Designing a minibinder for a bacterial GAF domain

The surface in question is a mostly helical patch near the N-terminus of a GAF domain protein from the Terrabacteria group, with polar and hydrophobic side chains lying side by side. The binder is a helical protein of 65 residues. Every structure here is computed, and every effect on binding is a model's judgment of the interface, with nothing measured.

Target sequence: MDMTILEQQTRSLLEETDFIAATSNLTAFMNQLFPNINWIGFYFVKNNELVLGPFQGKIACTHIPFEKGICGRCYREKRLLNIPDVLSIQDHIACDSASRSELCIPILKENNCIGMLDIDAPIKNRFTKEDEKKASLIVSLYEKAIQEHRWF

Starting binder: SPILSVEEQRRAVDEVRAGPPDYEAAVALFQRIYREHEAAPGDPERRRQLLRLLHIMIRYTVQIQ

Computed backbone of the complex, before any changes:
Amino acid sequence: MDMTILEQQTRSLLEETDFIAATSNLTAFMNQLFPNINWIGFYFVKNNELVLGPFQGKIACTHIPFEKGICGRCYREKRLLNIPDVLSIQDHIACDSASRSELCIPILKENNCIGMLDIDAPIKNRFTKEDEKKASLIVSLYEKAIQEHRWF
Amino acid sequence: SPILSVEEQRRAVDEVRAGPPDYEAAVALFQRIYREHEAAPGDPERRRQLLRLLHIMIRYTVQIQ
Repeated sequence: MDMTILEQQTRSLLEETDFIAATSNLTAFMNQLFPNINWIGFYFVKNNELVLGPFQGKIACTHIPFEKGICGRCYREKRLLNIPDVLSIQDHIACDSASRSELCIPILKENNCIGMLDIDAPIKNRFTKEDEKKASLIVSLYEKAIQEHRWF
Repeated sequence: SPILSVEEQRRAVDEVRAGPPDYEAAVALFQRIYREHEAAPGDPERRRQLLRLLHIMIRYTVQIQ
């Protein structure tokens, strides 16, 4: 997919000013953008923990402590984590037993992590550098939408 | 000022209603309307057209996967 088209598609979805509506349609779009994934969604910081936001896939953990899991690590380290084998991670939380690899990208506001985009796949090493680039572009546009629409 | 004339804008509406015949046509129409929208945002009709074309492009992408 051309990155110019991806940017235009994402910007069009993020013109929606309602937080839930915009984020929900963005997850639906991304779920079709990335082949061979089994979960894609958001977690947001609320009351000193990560709370489940809009997503596509099977039911998931609703609350994740900051000290646990790949999402907790993403919150603490404030950087993209591309995990080629989730079963090799000692602190893995098995919210979906079918997941084998994971891509987690923090959503930042003024250098604070306010949430993350999280993508799981049922095979190891699913997420390439190109996938990181696409997902990072979407997150950067989402961060701008947060600011423009005054979400959070 | 609009990039497209009134007649060109009406033709774009008709093309969206008819439905582009394939992915390439859908992308081309989306980008024509996107440029007009970017230059003069705030038209609710162009916003609806962009969202409709986005649904159409997704449908074509799903069919080839």

Each candidate makes substitutions in the template, the best binder so far, and is compared with it. The first template is the starting binder, which the model cannot place on the target with confidence.

Problem: Binder Leu50 and Ile58, in helix 3, have no reliable contacts. Classify the variant with p.Leu50Met and p.Ile58Leu as affinity-enhancing, affinity-reducing or neutral.

Solution: Predicted to be neutral. These conservative hydrophobic exchanges leave the binder's placement uncertain, and the template stays.

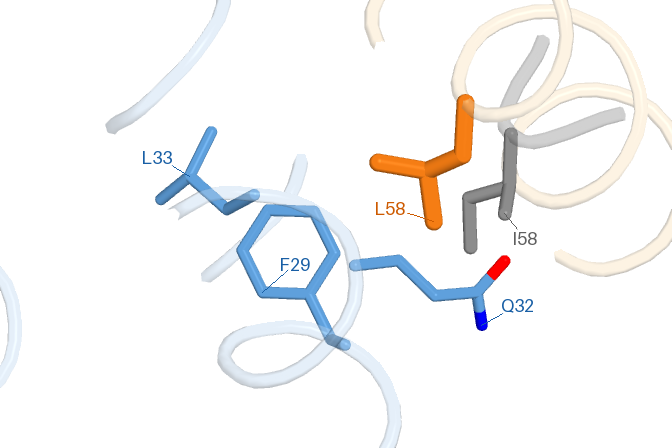
The p.Ile58Leu site, with the old side chain in gray, the new one in orange, and target Phe29, Gln32 and Leu33 in blue. Only one of the repeated predictions is pictured each time, with dashes for its possible hydrogen bonds; the text goes by what most predictions agree on, which may be fewer bonds.

Problem: Do p.Tyr23Leu and p.Phe30Leu in helix 2, with p.Leu51Trp in helix 3, improve binding? None of the old residues has an established partner.

Solution: No, predicted binding is worse. Helix 2 loses aromatic rings while helix 3 gains a bulky one, but without a trustworthy pose the cause is unclear.

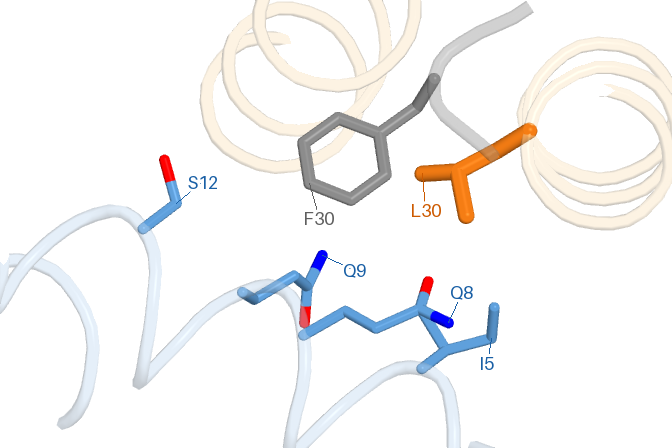
The p.Phe30Leu site with target Ile5, Gln8, Gln9 and Ser12.

Problem: Binder Arg47 and Ile58, in helix 3, likewise lack defined contacts. Would a candidate with p.Arg47Leu and p.Ile58Tyr bind less well than the template?

Solution: No, it is expected to bind about as well. Leu47 now rests against target Ser12 and Glu15, and Tyr58 against target Gln32, yet these contacts bring no clear advantage and neither substitution is kept.

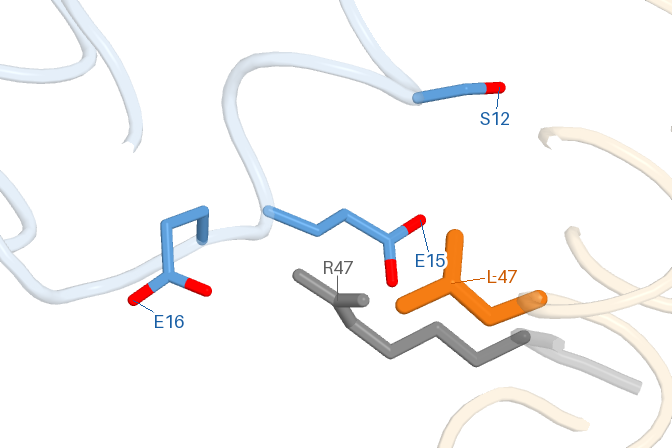
The p.Arg47Leu site with target Ser12, Glu15 and Glu16.

Problem: How would you classify p.Gln31Met in helix 2, p.Ile58Val in helix 3 and p.Gln65Arg at the tail, made together at positions with no known partners?

Solution: Affinity-reducing, by prediction. The binder still finds no definite place, so contacts offer no explanation.

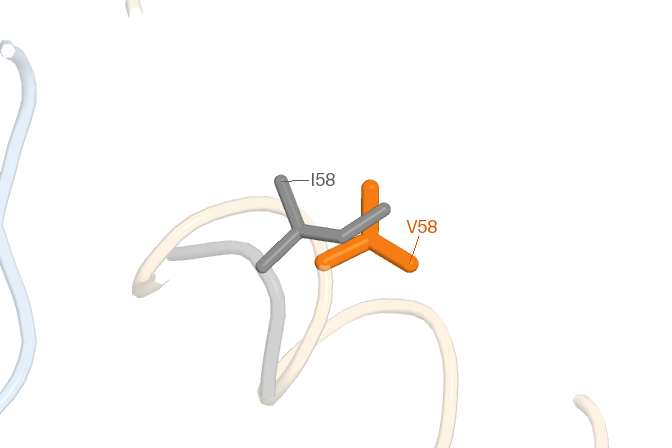
The p.Ile58Val site, with the old binder superimposed on the new pose and no target residue near enough to draw.

Problem: Binder Leu54 and Ile58 sit one turn apart in helix 3, with no dependable contacts. Do p.Leu54Ile and p.Ile58Leu improve binding?

Solution: Yes, the predicted gain is large, and this becomes the template. Ile54 nestles against target Gln9, Leu13 and Phe29, while Leu58 meets target Phe29 and Gln32. Isoleucine branches closer to the backbone than leucine, which may suit this hydrophobic spot. Leu58 brought no gain alongside Met50, which points toward Ile54, although neither substitution is tested alone.

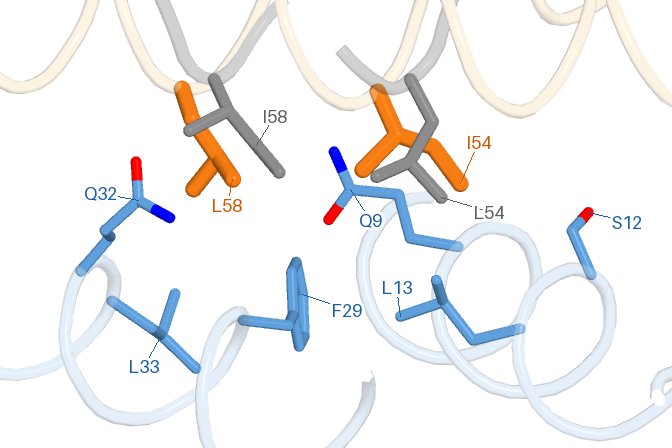
The p.Leu54Ile and p.Ile58Leu sites with target Gln9, Ser12, Leu13, Phe29, Gln32 and Leu33.

Problem: In helix 3, His55 has no consistent partner, Leu58 lies against target Phe29 and Gln32, and Val62 grazes that same Gln32. Would p.His55Gln, p.Leu58Ser and p.Val62Gln weaken binding?

Solution: No, the candidate is predicted to bind better, and all three are carried forward. Gln62 packs against target Gln32 and hydrogen-bonds to it. Ser58 retains only the Gln32 contact, and Gln55 has no regular partner. Polar neighbors plausibly suit the target's amide, which can both donate and accept hydrogen bonds.

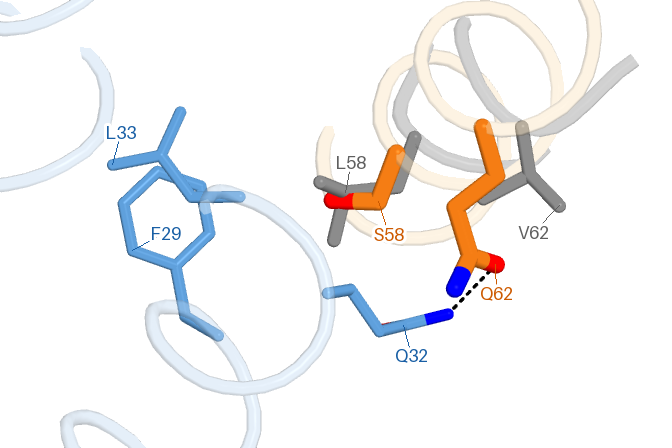
The p.Leu58Ser and p.Val62Gln sites with target Phe29, Gln32 and Leu33.

Problem: His37 in helix 2 leans on target Glu15 and hydrogen-bonds to it, while Ser58 touches target Gln32. Classify the candidate with p.His37Asn and p.Ser58Pro.

Solution: Predicted to be affinity-reducing. Asn37 keeps the hydrogen bond but not the packing. Pro58 still touches target Gln32, but binder Gln62 loses that residue and binder Met57 loses target Gln9. Proline lacks the backbone NH a helix relies on, so it may distort helix 3.

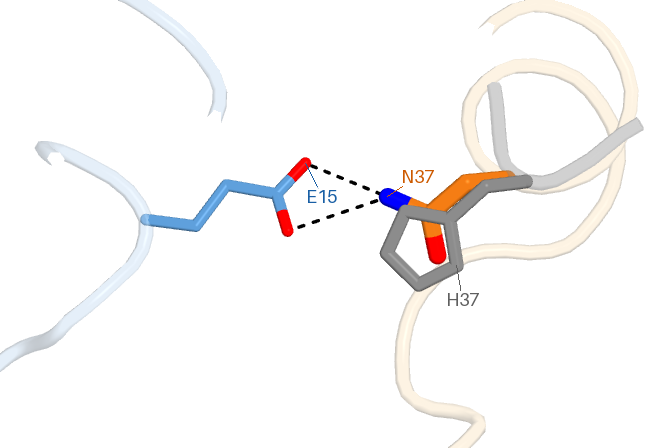
The p.His37Asn site with target Glu15.

Problem: Binder Tyr23 brushes target Met1 and Ile5, and binder Gln62 packs and hydrogen-bonds with target Gln32. Do p.Tyr23Lys and p.Gln62Glu improve binding?

Solution: No, they make computed binding worse. Lys23 finds no lasting partner, and Glu62 keeps only the hydrogen bond. Elsewhere, binder Gln31 loses its bond to target Gln8, His37 its packing on target Glu15, and Met57 its contact with target Gln9. The new charges may shift the whole binder a little.

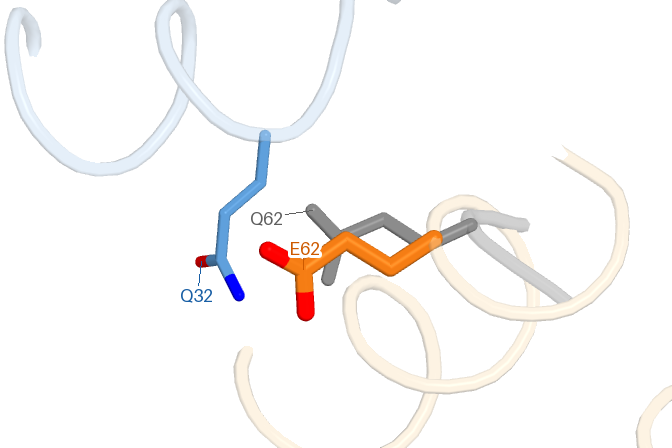
The p.Gln62Glu site with target Gln32.

Problem: Binder Phe30 covers target Gln8 and Gln9, Arg47 forms salt bridges with target Glu15 and Glu16, and Met57 touches target Gln9. Would a candidate with p.Phe30Tyr, p.Arg47Phe and p.Met57Arg bind less well?

Solution: Yes, far less well in the prediction, and its placement becomes unreliable. Phenylalanine cannot pair with the glutamates, and a new hydroxyl and charge arrive where nonpolar side chains packed. Any of these could be responsible.

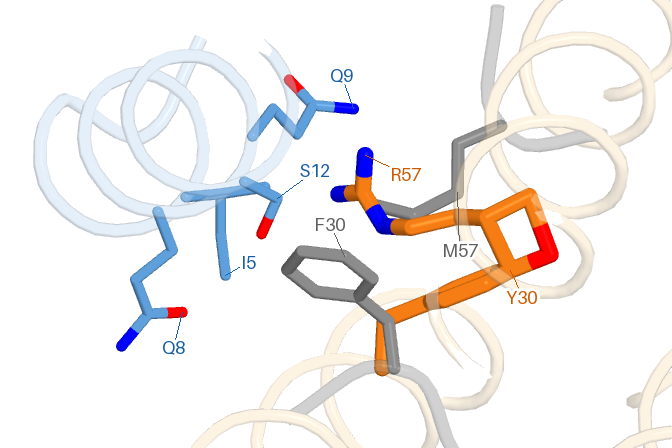
The p.Phe30Tyr and p.Met57Arg sites, overlaid on the template's pose, with target Ile5, Gln8, Gln9 and Ser12.

Problem: Binder Gln31 touches target Ile5 and hydrogen-bonds to target Gln8, Arg47 pairs with the target glutamates, and Leu51 rests on target Leu13. Classify the combination of p.Gln31Arg, p.Arg47Ala and p.Leu51Phe.

Solution: Strongly affinity-reducing, as modelled, with no credible pose remaining. Alanine cannot form the salt bridges, and the larger Arg31 and Phe51 may crowd the interface.

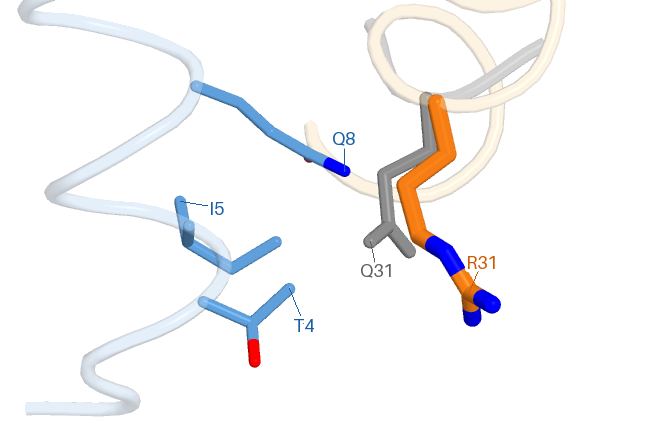
The p.Gln31Arg site, overlaid on the template's pose, with target Thr4, Ile5 and Gln8.

Problem: In helix 2, Phe30 lies over target Gln8 and Gln9, and His37 engages target Glu15. Do p.Phe30Asn and p.His37Ala improve binding?

Solution: No, predicted binding is much worse, and the model no longer settles on a pose. Both rings give way to smaller side chains, probably costing packing surface along with the hydrogen bond to target Glu15.

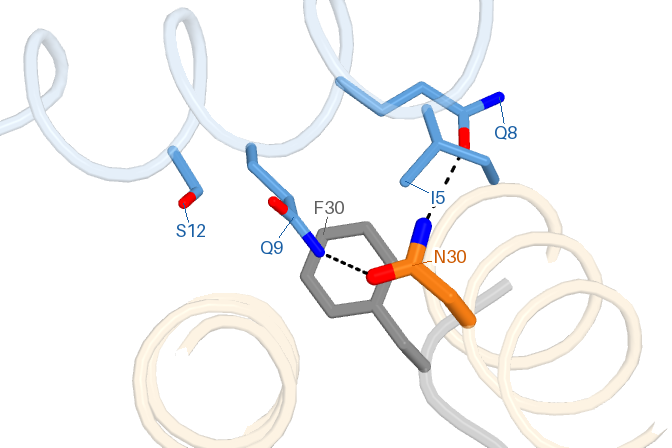
The p.Phe30Asn site with target Ile5, Gln8, Gln9 and Ser12.

Problem: Binder Tyr34 packs against target Gln8, Arg47 reaches target Glu15 and Glu16, and Leu51 meets target Leu13. Would p.Tyr34Glu, p.Arg47Tyr and p.Leu51Phe weaken binding?

Solution: Yes, it is expected to be far weaker, with the docking again in doubt. Removing a positive charge and adding a negative one likely suits this acidic stretch poorly. Phe51 has also appeared in an earlier setback, so its share cannot be separated.

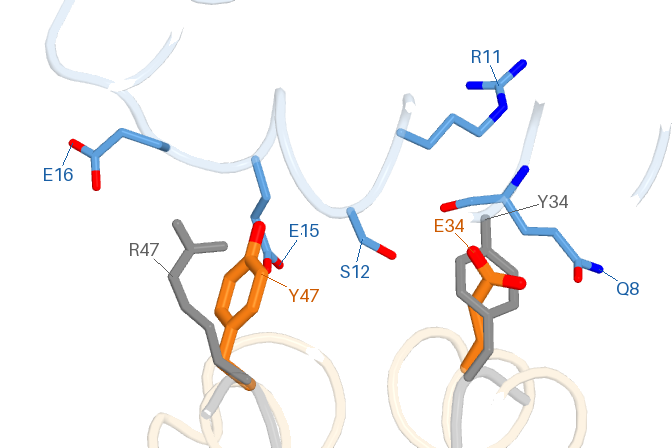
The p.Arg47Tyr and p.Tyr34Glu sites, overlaid on the template's pose, with target Gln8, Arg11, Ser12, Glu15 and Glu16.

Problem: Val27 in helix 2 touches target Ile5, while Arg59 and Tyr60 in helix 3 have no stable partners. Classify the candidate with p.Val27Lys, p.Arg59Glu and p.Tyr60Ile.

Solution: Predicted to be affinity-enhancing, and it becomes the template. Lys27 keeps the Ile5 contact and adds a salt bridge to target Asp2. Glu59 just skims target Gln32, and Ile60 has no steady contact. Binder Phe30 and Met57 now reach target Ile5, and Gln55 takes over from Gln62 in hydrogen-bonding to target Gln32. Lysine's greasy stem and charged tip seem well matched here, though the gain belongs to the set.

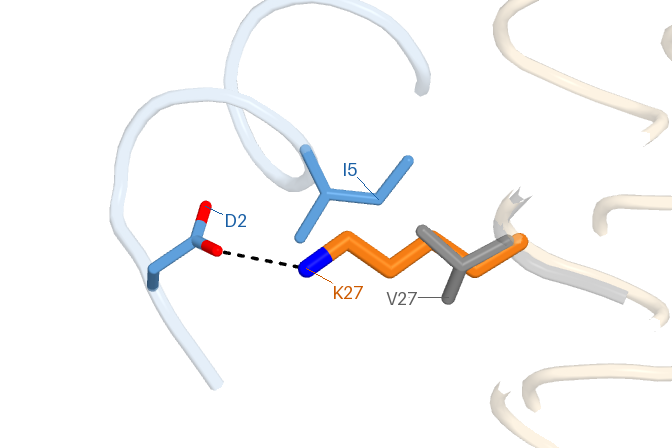
The p.Val27Lys site with target Asp2 and Ile5.

Problem: Binder Tyr23 lightly touches target Met1 and Ile5, Lys27 pairs with target Asp2, and Gln31 bonds to target Gln8, these last two also packing on Ile5. Do p.Tyr23Phe, p.Lys27Glu and p.Gln31Met improve binding?

Solution: No, computed binding is far worse. Phe23 packs on target Met1, Glu27 on target Ile5, and Met31 on target Ile5 and Gln8, but the salt bridge and hydrogen bond vanish, and binder Leu51 leaves target Leu13. Packing apparently cannot replace the polar pairings, and Glu27 may repel target Asp2.

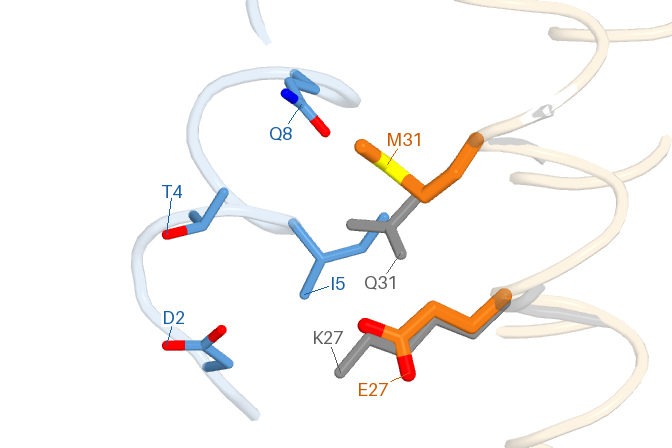
The p.Gln31Met and p.Lys27Glu sites with target Asp2, Thr4, Ile5 and Gln8.

Problem: Binder Ile54 sits against target Gln9, Leu13 and Phe29, and Gln62 against target Gln32. Would restoring the starting residues through p.Ile54Leu and p.Gln62Val weaken binding?

Solution: Yes, by a wide predicted margin. Both new residues keep the same neighbors. Binder Gln55 loses its hydrogen bond to target Gln32, while binder Gln65 gains one to that residue's backbone. These contacts hardly explain so large a drop. Since an earlier template docked with Val62, the shape of residue 54 is the likelier cause.

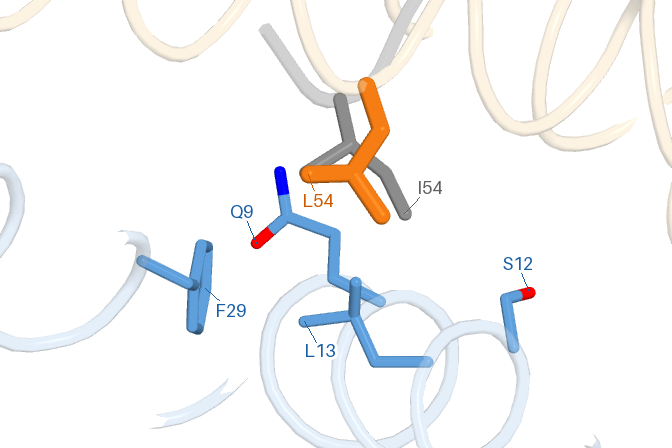
The p.Ile54Leu site with target Gln9, Ser12, Leu13 and Phe29.

Problem: Binder Phe30 spans target Ile5, Gln8 and Gln9, Gln31 meets target Ile5 and Gln8, and Ile54 contacts target Gln9, Leu13 and Phe29. Classify the variant with p.Phe30His, p.Gln31Tyr and p.Ile54His.

Solution: Sharply affinity-reducing in the prediction, and no convincing pose survives. Polar histidines probably fit the hydrophobic center badly, and tyrosine may be too bulky to copy glutamine's hydrogen bond.

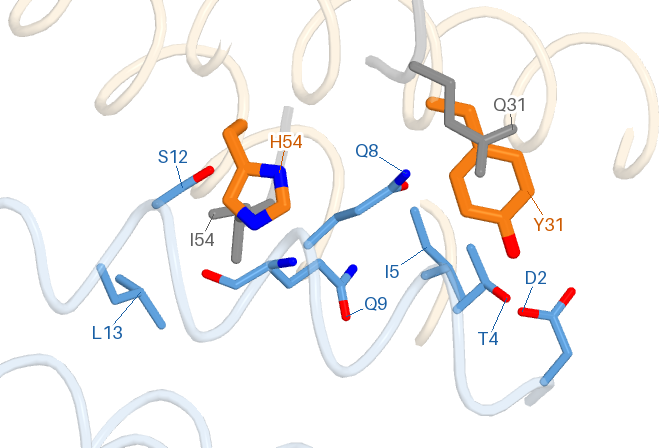
The p.Gln31Tyr and p.Ile54His sites, overlaid on the template's pose, with target Asp2, Thr4, Ile5, Gln8, Gln9, Ser12 and Leu13.

The best design overall carries p.Val27Lys, p.Leu54Ile, p.His55Gln, p.Ile58Ser, p.Arg59Glu, p.Tyr60Ile and p.Val62Gln. It is predicted to bind far better than the start, through a confidently modelled interface.

Final binder: SPILSVEEQRRAVDEVRAGPPDYEAAKALFQRIYREHEAAPGDPERRRQLLRLIQIMSEITQQIQ

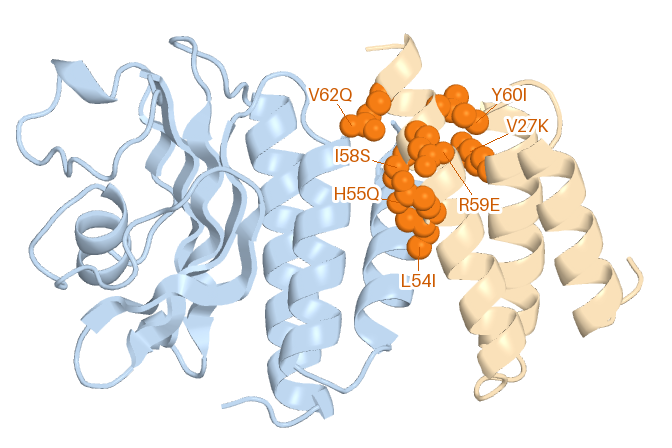
The final complex, with the target in pale blue, the binder in pale orange, and side chains that differ from the start as orange spheres.

What does this target want from a binder? The predictions favor a hydrophobic center, with binder Ile54 against target Leu13 and Phe29, Leu51 on target Leu13, and Phe30 and Met57 over target Ile5 and Gln9. At either end they favor partners for the target's acids: Lys27 for Asp2, Arg47 for Glu15 and Glu16, and His37 for Glu15. The target's glutamines suit mainly uncharged polar neighbors, with binder Gln31 and Tyr34 at Gln8, and binder Gln55, Ser58 and Gln62 around Gln32.

The predictions disfavor acidic residues facing the target's acids, giving up Arg47 in the docked binder, proline within helix 3, larger rings at position 51, replacing Phe30, and leucine or histidine at position 54. Because every candidate combines substitutions, each of these preferences remains an inference.